# A nanobody against a helical face of cytochrome c

A protein surface that mixes greasy and charged side chains poses a double problem: a binder must cover the hydrophobic groups without stranding the charges away from water. The target here, a cytochrome c from an unclassified member of the Flavobacteriaceae, offers such a surface, with methionine, leucine and valine lying beside acidic and basic residues on a largely helical face. All structures and binding outcomes below come from computational prediction, not measurement.

Target sequence: MRFIFLIILLSTSSLAQQSSGDSYMRGQMLYVDFCVRCHLPDGTGETGLIPPLANADFLQDIQATVQSIKYGIHGPITVNGLIYNNTMAPMGLENDEIADVTNYILNSWGNSADVIVTEAYVREIKETK

Starting nanobody: QVQLQESGGGLVQAGGSLRLSCAASGYTFSIRSMGWYRQAPGKEREFVAAINRDGNTIYADSVKGRFTISRDNAKNTVYLQMNSLKPEDTAVYYCAALTRRDRSKLYWGQGTQVTVSS

The two are predicted to dock like this:
């Protein structure tokens, strides 16, 4: 009974939510497909035109980060003290893909986050502008 | 489904070179990015390199300048040219693919052993 209970709980957790390691690997491959041309392999972007993701203060706002990927972003934003006033169109990623690529970005190039972005969190994010 | 088959691993002396291949079969039209990961005994699987269908690449810092990933879309094959090999490069190398059809899953090959002797 105790042994079966532990197996069932572990199995349910694995099936219901993907581990953070798996999310990072999928996110990395999604970054190569959807992000790398603009933000570059090292996340540095292009100063004044394409904001960096590497050590980027904007990423501290996880809601705004997810909104930007899910709905795109227009108009001025400030990243590391510089104003970027270009448009990033939404890429058509599904909520699970947005979660995965966000987890990769938040934990790459000197970035670190204490939370894992889930598909459910992404689903609840609404366009505010 | 997509199946991935690695080849080209082996034993090589430090400073030597190997070229790995990964051939994809099945529903290959759905394949997006492809890449290489590696796993040494007792360690976590780690990223090596990835390439998208357009040829954009990312490399792990530990292999930059020594390894080159390339892709032949017509053959559904990705390659890893490994130069200036070090004993630290010893691992099982796994091919990976992301697909449009099965988004929640990376597809993996069975792996090919690379052993670099000092």
């Amino acid at each position: 009974m105790r042994f079966i209970f532990l197996i069932i709980l572990l199995s349910t957790s694995s099936l219901a939510q993907q581990s953070s390691g798996d999310s990072y690997m999928r996110g990395q491959m999604l970054y190569v497909d959807f992000c790398v041309r603009c933000h570059l392999p090292d996340g540095t972007g292009e100063t004044g035109l394409i904001p960096p993701l590497a050590n980027a203060d904007f990423l501290q706002d996880i809601q705004a980060t997810v909104q930007s990927i899910k709905y795109g972003i227009h108009g001025p934003i400030t990243v590391n003290g510089l104003i970027y006033n270009n448009t990033m169109a939404p890429m058509g990623l599904e909520n699970d893909e947005i979660a995965d690529v966000t987890n990769y970005i938040l934990n790459s190039w000197g970035n670190s986050a204490d939370v894992i972005v889930t598909e459910a969190y992404v689903r609840e994010i609404k366009e505010t502008k | 489904q997509v199946q991935l088959q690695e080849s080209g691993g082996g034993l090589v002396q430090a400073g030597g070179s190997l070229r790995l291949s990964c051939a994809a079969s099945g529903y290959t039209f759905s394949i997006r990015s492809m890449g290489w990961y590696r796993q040494a005994p007792g360690k976590e699987r780690e990223f090596v390199a990835a390439i998208n269908r357009d040829g954009n690449t990312i490399y792990a810092d530990s292999v930059k300048g020594r390894f080159t990933i390339s892709r032949d879309n017509a053959k559904n094959t990705v390659y890893l040219q490994m130069n200036s090999l070090k004993p630290e490069d010893t691992a099982v190398y796994y091919c990976a693919a992301l697909t449009r059809r099965d988004r929640s899953k990376l597809y993996w090959g069975q792996g090919t052993q690379v052993t670099v002797s000092s």

Residues are numbered sequentially along each chain, without an antibody numbering scheme. All substitutions are in the binder, and each mutant is built on and compared with the running best, initially the starting nanobody.

In the starting model, the binder's CDR1 lies against target M29 and D33, while CDR2 covers target V32 and V36. CDR3 runs from target M29 and L30 to the acidic E94, D96 and E97. Binder framework residues Y37, F47 and W108 meet target M25 and Q28.

## Hydrophobic contacts of CDR2 and CDR3

The first mutant is I58F, in CDR2, where isoleucine rests against target V32 and P41. Predicted affinity is much lower. Phenylalanine keeps those neighbours and reaches target Y104, but binder S33 loses its backbone hydrogen bond to target D33, and the binder's N56 and L106 lose packing on target V36 and M29, respectively. The ring probably shifts the binder to make room for itself.

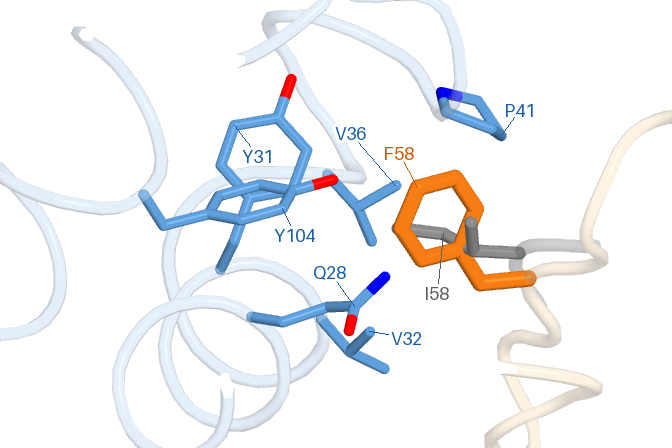
I58F near target V32, P41 and Y104, with the old side chain in gray, the new one in orange and target residues in blue. Dashes in these pictures mark polar contacts in a single prediction; the text goes by what most predictions agree on, which may be fewer bonds.

L98R replaces a CDR3 leucine that lies on target M29 and L30. This substitution is expected to enhance affinity, and the mutant becomes the running best. Arginine preserves the packing and adds salt bridges to target D33 and E97, while binder R32 gives up its contacts with target F34 and E97. Arginine seems to suit this boundary because its hydrocarbon stem can cover nonpolar groups while its tip reaches the acids.

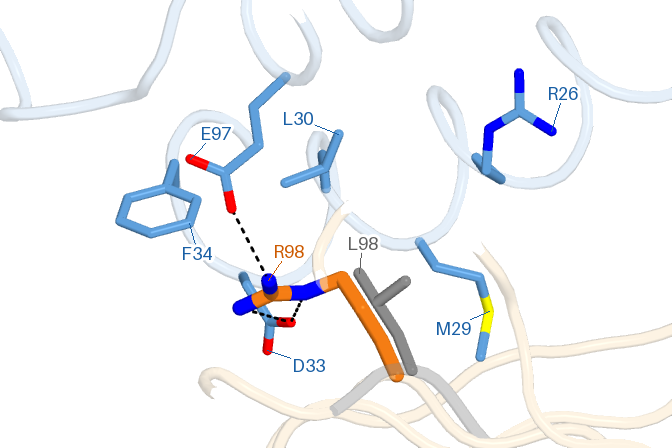
L98R among target M29, L30, D33 and E97.

## Around target M29 and V32

M34F alters a CDR1 methionine that only grazes target M29. Computed binding goes down. The phenylalanine makes no more contact, and neighbouring binder S33 loses its hold on target M29 and its backbone hydrogen bond to target D33. Position 34 usually faces a nanobody's core, so extra bulk there may displace the loop.

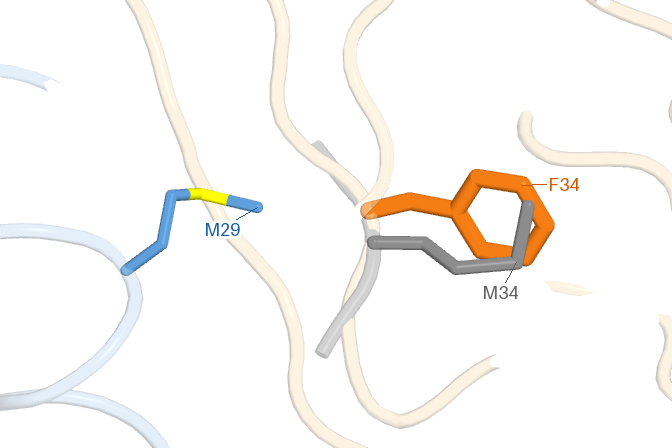
M34F beside target M29.

In CDR3, L106I swaps isomers at a position that contacts target M25, R26 and M29. The change is expected to hurt. Isoleucine touches the same residues, and binder A96 even gains contact with target M29, so the contacts do not explain the loss. Branching closer to the backbone may simply fit less well.

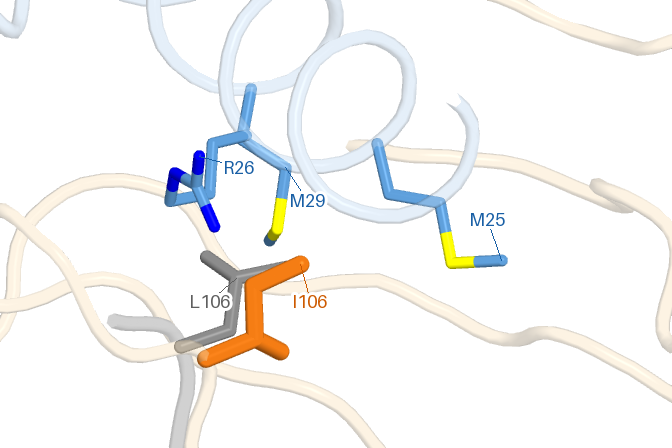
L106I against target M25, R26 and M29.

N52D puts a charge on a CDR2 asparagine that hydrogen-bonds to the backbone of target V32 and packs against target V32 and D33. Predicted affinity is about the same, and the running best stands. Aspartate keeps only the V32 packing, and binder Y37 loses its hydrogen bond to target Q28. New contacts may compensate: binder S33 meets target V32, and binder S104 meets target R26 and E97.

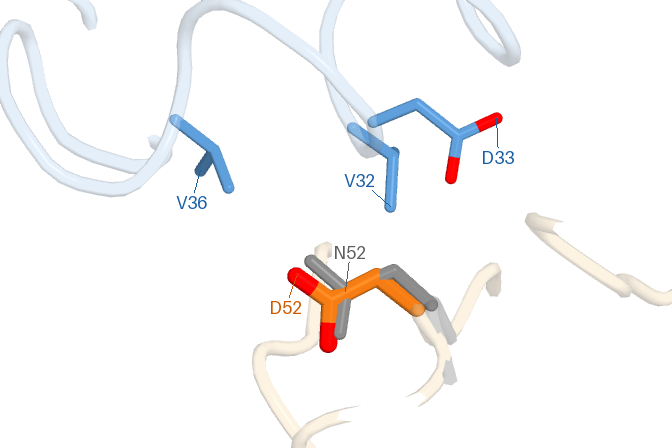
N52D near target V32, D33 and V36.

## CDR1 and the CDR2 hydrophobic contact

With R98 in place, binder R32 merely brushes target D33. Replacing it in R32Y is expected to reduce affinity. Tyrosine does pack on target D33, and binder S104 gains a hydrogen bond to target D96. However, binder S33 and N52 lose packing on target M29 and D33, respectively, and binder Y37 loses its bond to target Q28. Accommodating the ring appears to cost more than it returns.

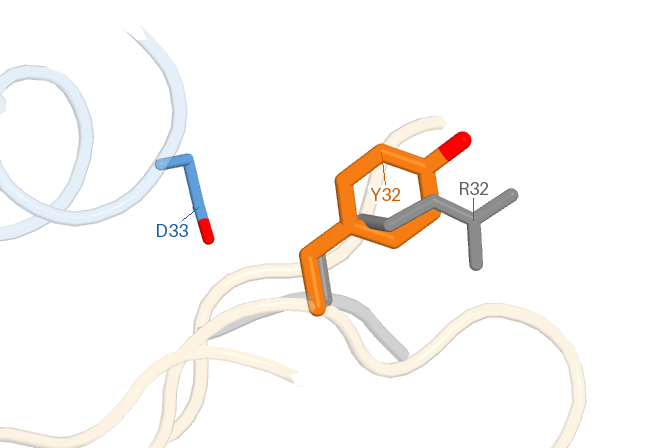
R32Y beside target D33.

S33A+G35L changes two small CDR1 residues. The serine packs on target M29 and hydrogen-bonds to its backbone, and bonds to target D33 through both side chain and backbone; the glycine has only marginal contact with target M29. Computed binding goes down sharply, and the model cannot place the binder with confidence. Either the missing hydroxyl or the added bulk could be responsible, and this mutant cannot separate them.

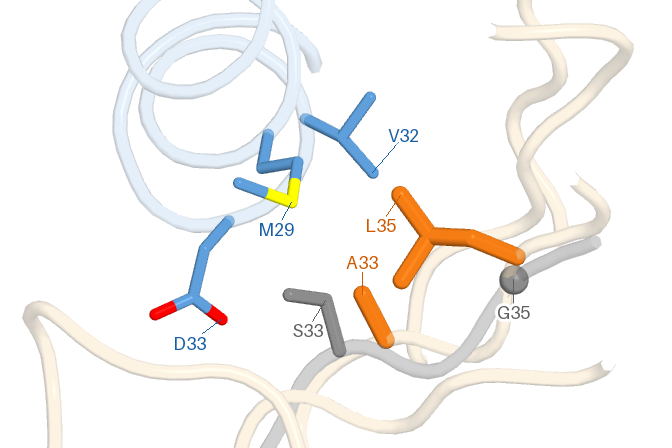
S33A+G35L, with target M29, V32 and D33.

I58Y returns to the CDR2 isoleucine, which in the running best touches target Y31, V32, V36 and P41. Predicted affinity is lower. Tyrosine retains only V32 and P41. Binder A50 and S104 gain contacts, but binder S33, N56 and R103 lose packing on target M29, V36 and E94, respectively. Taken with I58F, this suggests that a compact aliphatic side chain fits the patch better than a flat ring.

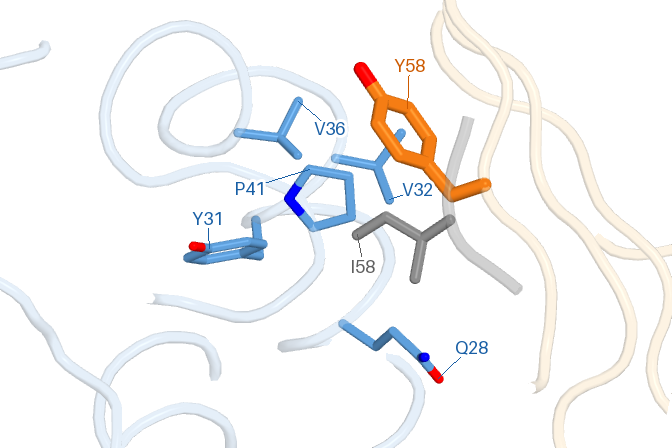
I58Y among target Y31, V32, V36 and P41.

## The acidic patch and the centre of the interface

S104Y enlarges a CDR3 serine that scarcely reaches target R26. It is expected to help, and it joins R98 in the running best. The tyrosine packs against target D96 and E119 and hydrogen-bonds to E119. There seems to be room at this edge for a ring that covers new surface and offers its hydroxyl to a carboxylate.

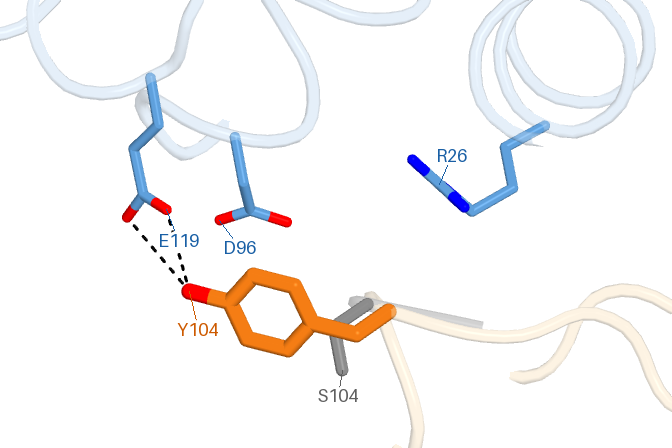
S104Y with target R26, D96 and E119.

G35L is now tested alone, at the CDR1 glycine that just touches target M29. Predicted affinity is far lower, and again no reliable binding arrangement emerges. There is probably no space for leucine so close to the target helix. This substitution could account for the result of S33A+G35L, which leaves the effect of S33A unknown.

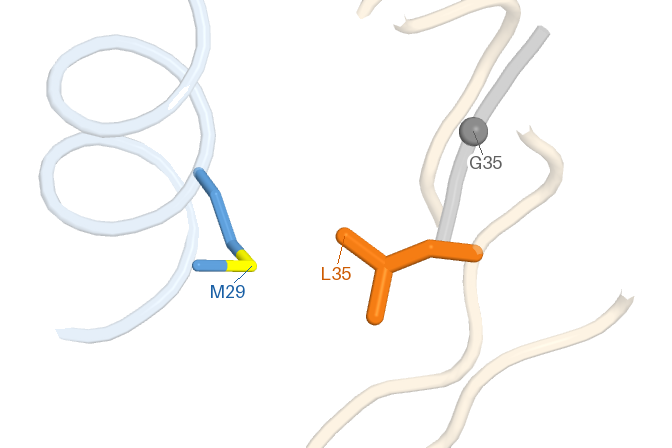
G35L next to target M29.

R103Y removes a CDR3 arginine that lies along target E94, D96 and E97 and forms a salt bridge with D96. It is expected to reduce affinity greatly. The tyrosine finds no stable contact, and binder Y104 loses its hydrogen bond to target E119. Gains by binder Y37 at target M25 and binder R98 at target D33 do not offset this. A flexible cation likely suits the acidic cluster better than a neutral ring.

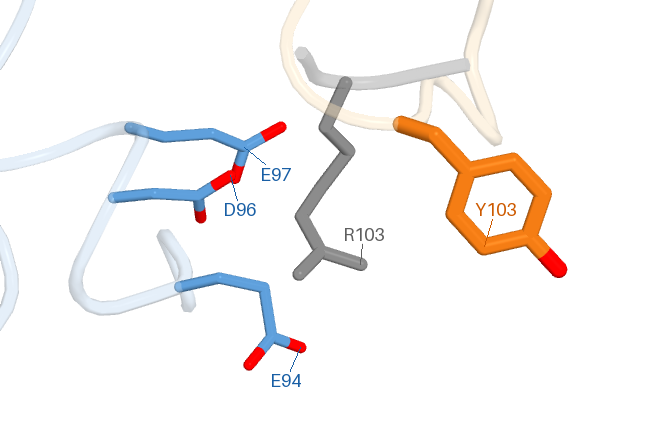
R103Y near target E94, D96 and E97.

S33R+T57Y replaces both the serine bonded to target M29 and D33 and a CDR2 threonine at the fringe of target V36 and P41. Computed binding goes down steeply, leaving no trustworthy model of the complex. Arginine may be too large for the serine's close-fitting site, even with an acid nearby, but the tyrosine could also contribute.

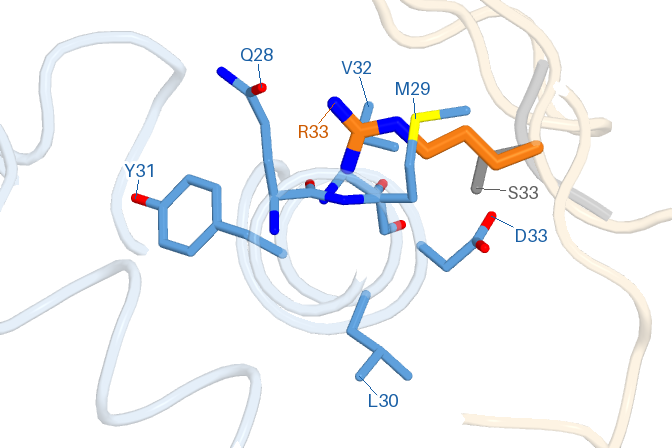
S33R, laid onto the earlier design's pose, with target M29, V32 and D33.

## The loops along the rim

T57S trims a methyl group from that same threonine, which has little contact with target V36 and P41. Predicted affinity is essentially unchanged, so the substitution is not kept. Serine only brushes target P41, suggesting that the methyl contributes little.

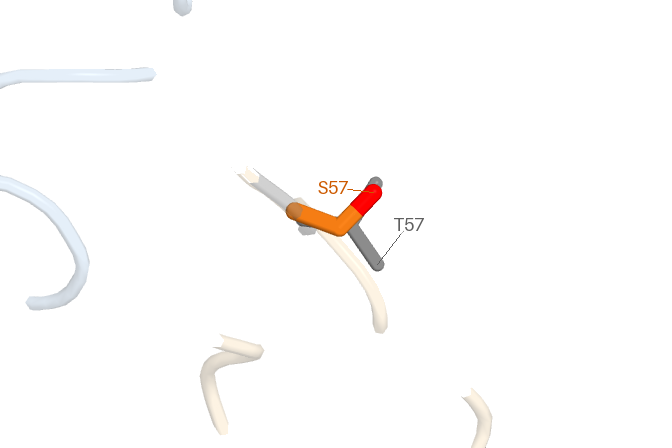
T57S, with no target residue close enough to be drawn.

D54F+Y104S replaces a CDR2 aspartate that forms a salt bridge with target R37, together with the CDR3 tyrosine that contacts target D96 and E119. The pair is expected to hurt. Phenylalanine makes no lasting contact, and serine again hardly reaches target R26. Undoing S104Y could explain the decline by itself, so the value of the salt bridge remains uncertain.

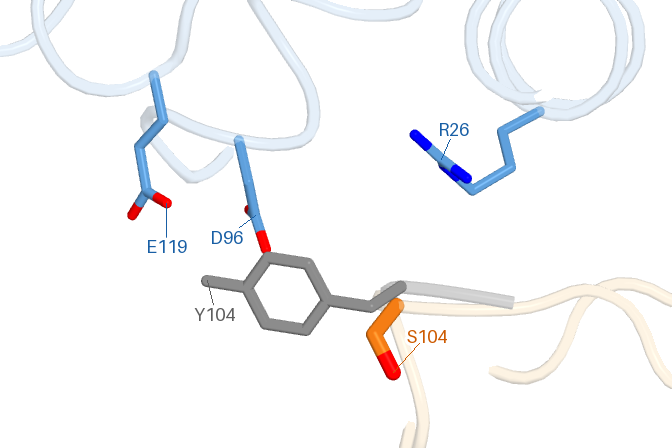
Y104S with target R26, D96 and E119.

N52E lengthens and charges the CDR2 residue that bonds to the backbone of target V32 and lies against target V32 and D33. Predicted affinity is much lower. Glutamate keeps only the V32 packing, just as aspartate did with little effect, so the lost hydrogen bond is not a sufficient explanation. The longer side chain may crowd the site or carry its charge nearer target D33.

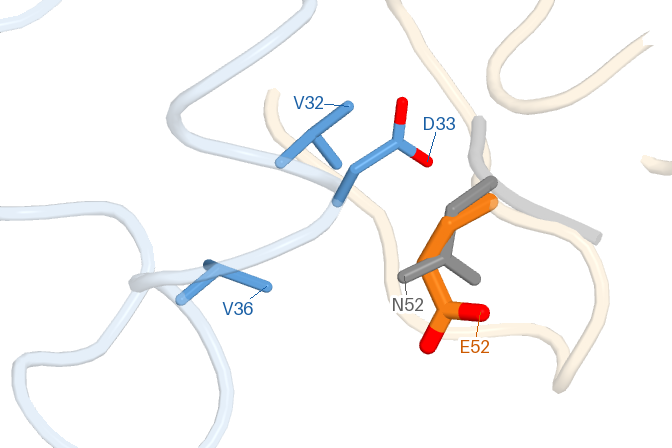
N52E near target V32, D33 and V36.

R32G+R98L removes two binder arginines. R32 only skims target D33, whereas R98 packs on target M29 and L30 and forms salt bridges with target D33 and E97. Computed binding goes up, making this mutant the running best. Leucine keeps the hydrophobic packing, and glycine remains marginal to the interface. Binder R100 now packs on target F34 and pairs with target E97, and binder Y104 gains target R26. Meanwhile, binder R103 loses packing on target E94 and D96, and binder N52 loses it on target D33.

Removing the arginines may let R100 take over at the acidic patch, but neither substitution can be credited alone. The earlier benefit of L98R may have depended on its surroundings.

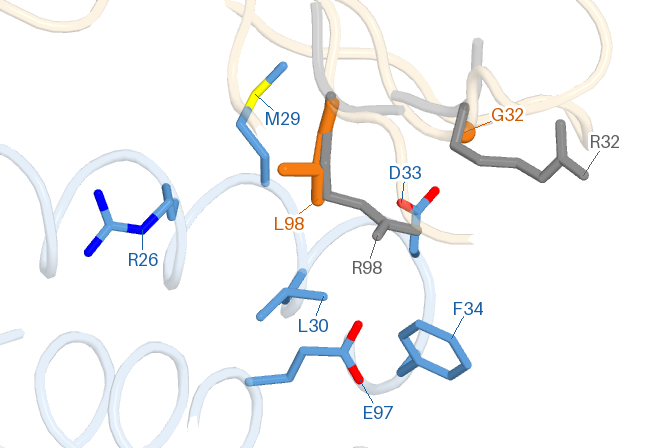
R32G+R98L with target M29, L30, D33, F34 and E97.

## What this surface asks of a binder

The best design overall carries R32G+S104Y relative to the start, with leucine restored at position 98. Its predicted affinity is far higher than the starting nanobody's, and its interface is modelled with confidence.

Final nanobody: QVQLQESGGGLVQAGGSLRLSCAASGYTFSIGSMGWYRQAPGKEREFVAAINRDGNTIYADSVKGRFTISRDNAKNTVYLQMNSLKPEDTAVYYCAALTRRDRYKLYWGQGTQVTVSS

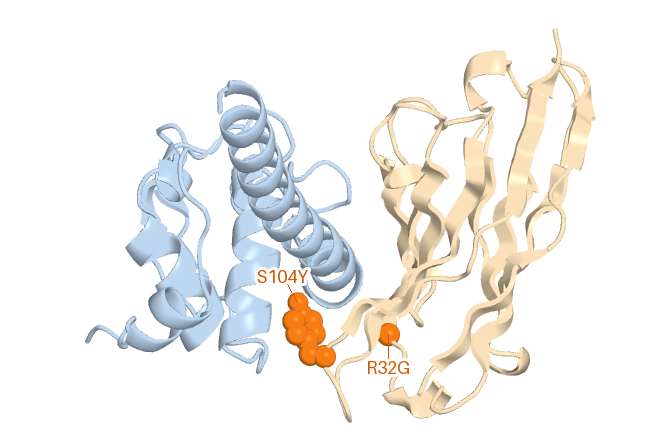
The final complex, with the target in pale blue, the binder in pale orange and side chains that differ from the start as orange spheres.

At the centre, the predictions favor small binder residues: S33, hydrogen-bonded to target D33 and the M29 backbone, and glycine at position 35. Around them they favor aliphatic packing, with binder I58 on target Y31, V32, V36 and P41, L98 on target M29 and L30, and L106 on target M25, R26 and M29. Binder position 52 appears to need a short polar side chain beside target V32. The framework residues Y37, F47 and W108 cover target M25 and Q28, although they were never varied.

At the acidic patch, the predictions favor a positive charge and a hydrogen-bonding ring. In the final model, binder R100 pairs with target E97, while binder Y104 lies across target R26, L30, D96, E97 and D100 and now bonds to D100. Arginine is also preferred to tyrosine at binder position 103, though that comparison predates the final rearrangement.

The predictions argue against aromatic rings at binder positions 32, 34 and 58, leucine at 35, glutamate at 52 and isoleucine at 106. Added bulk is favored where it reaches uncovered target surface without disturbing the close fit around target M29 and D33.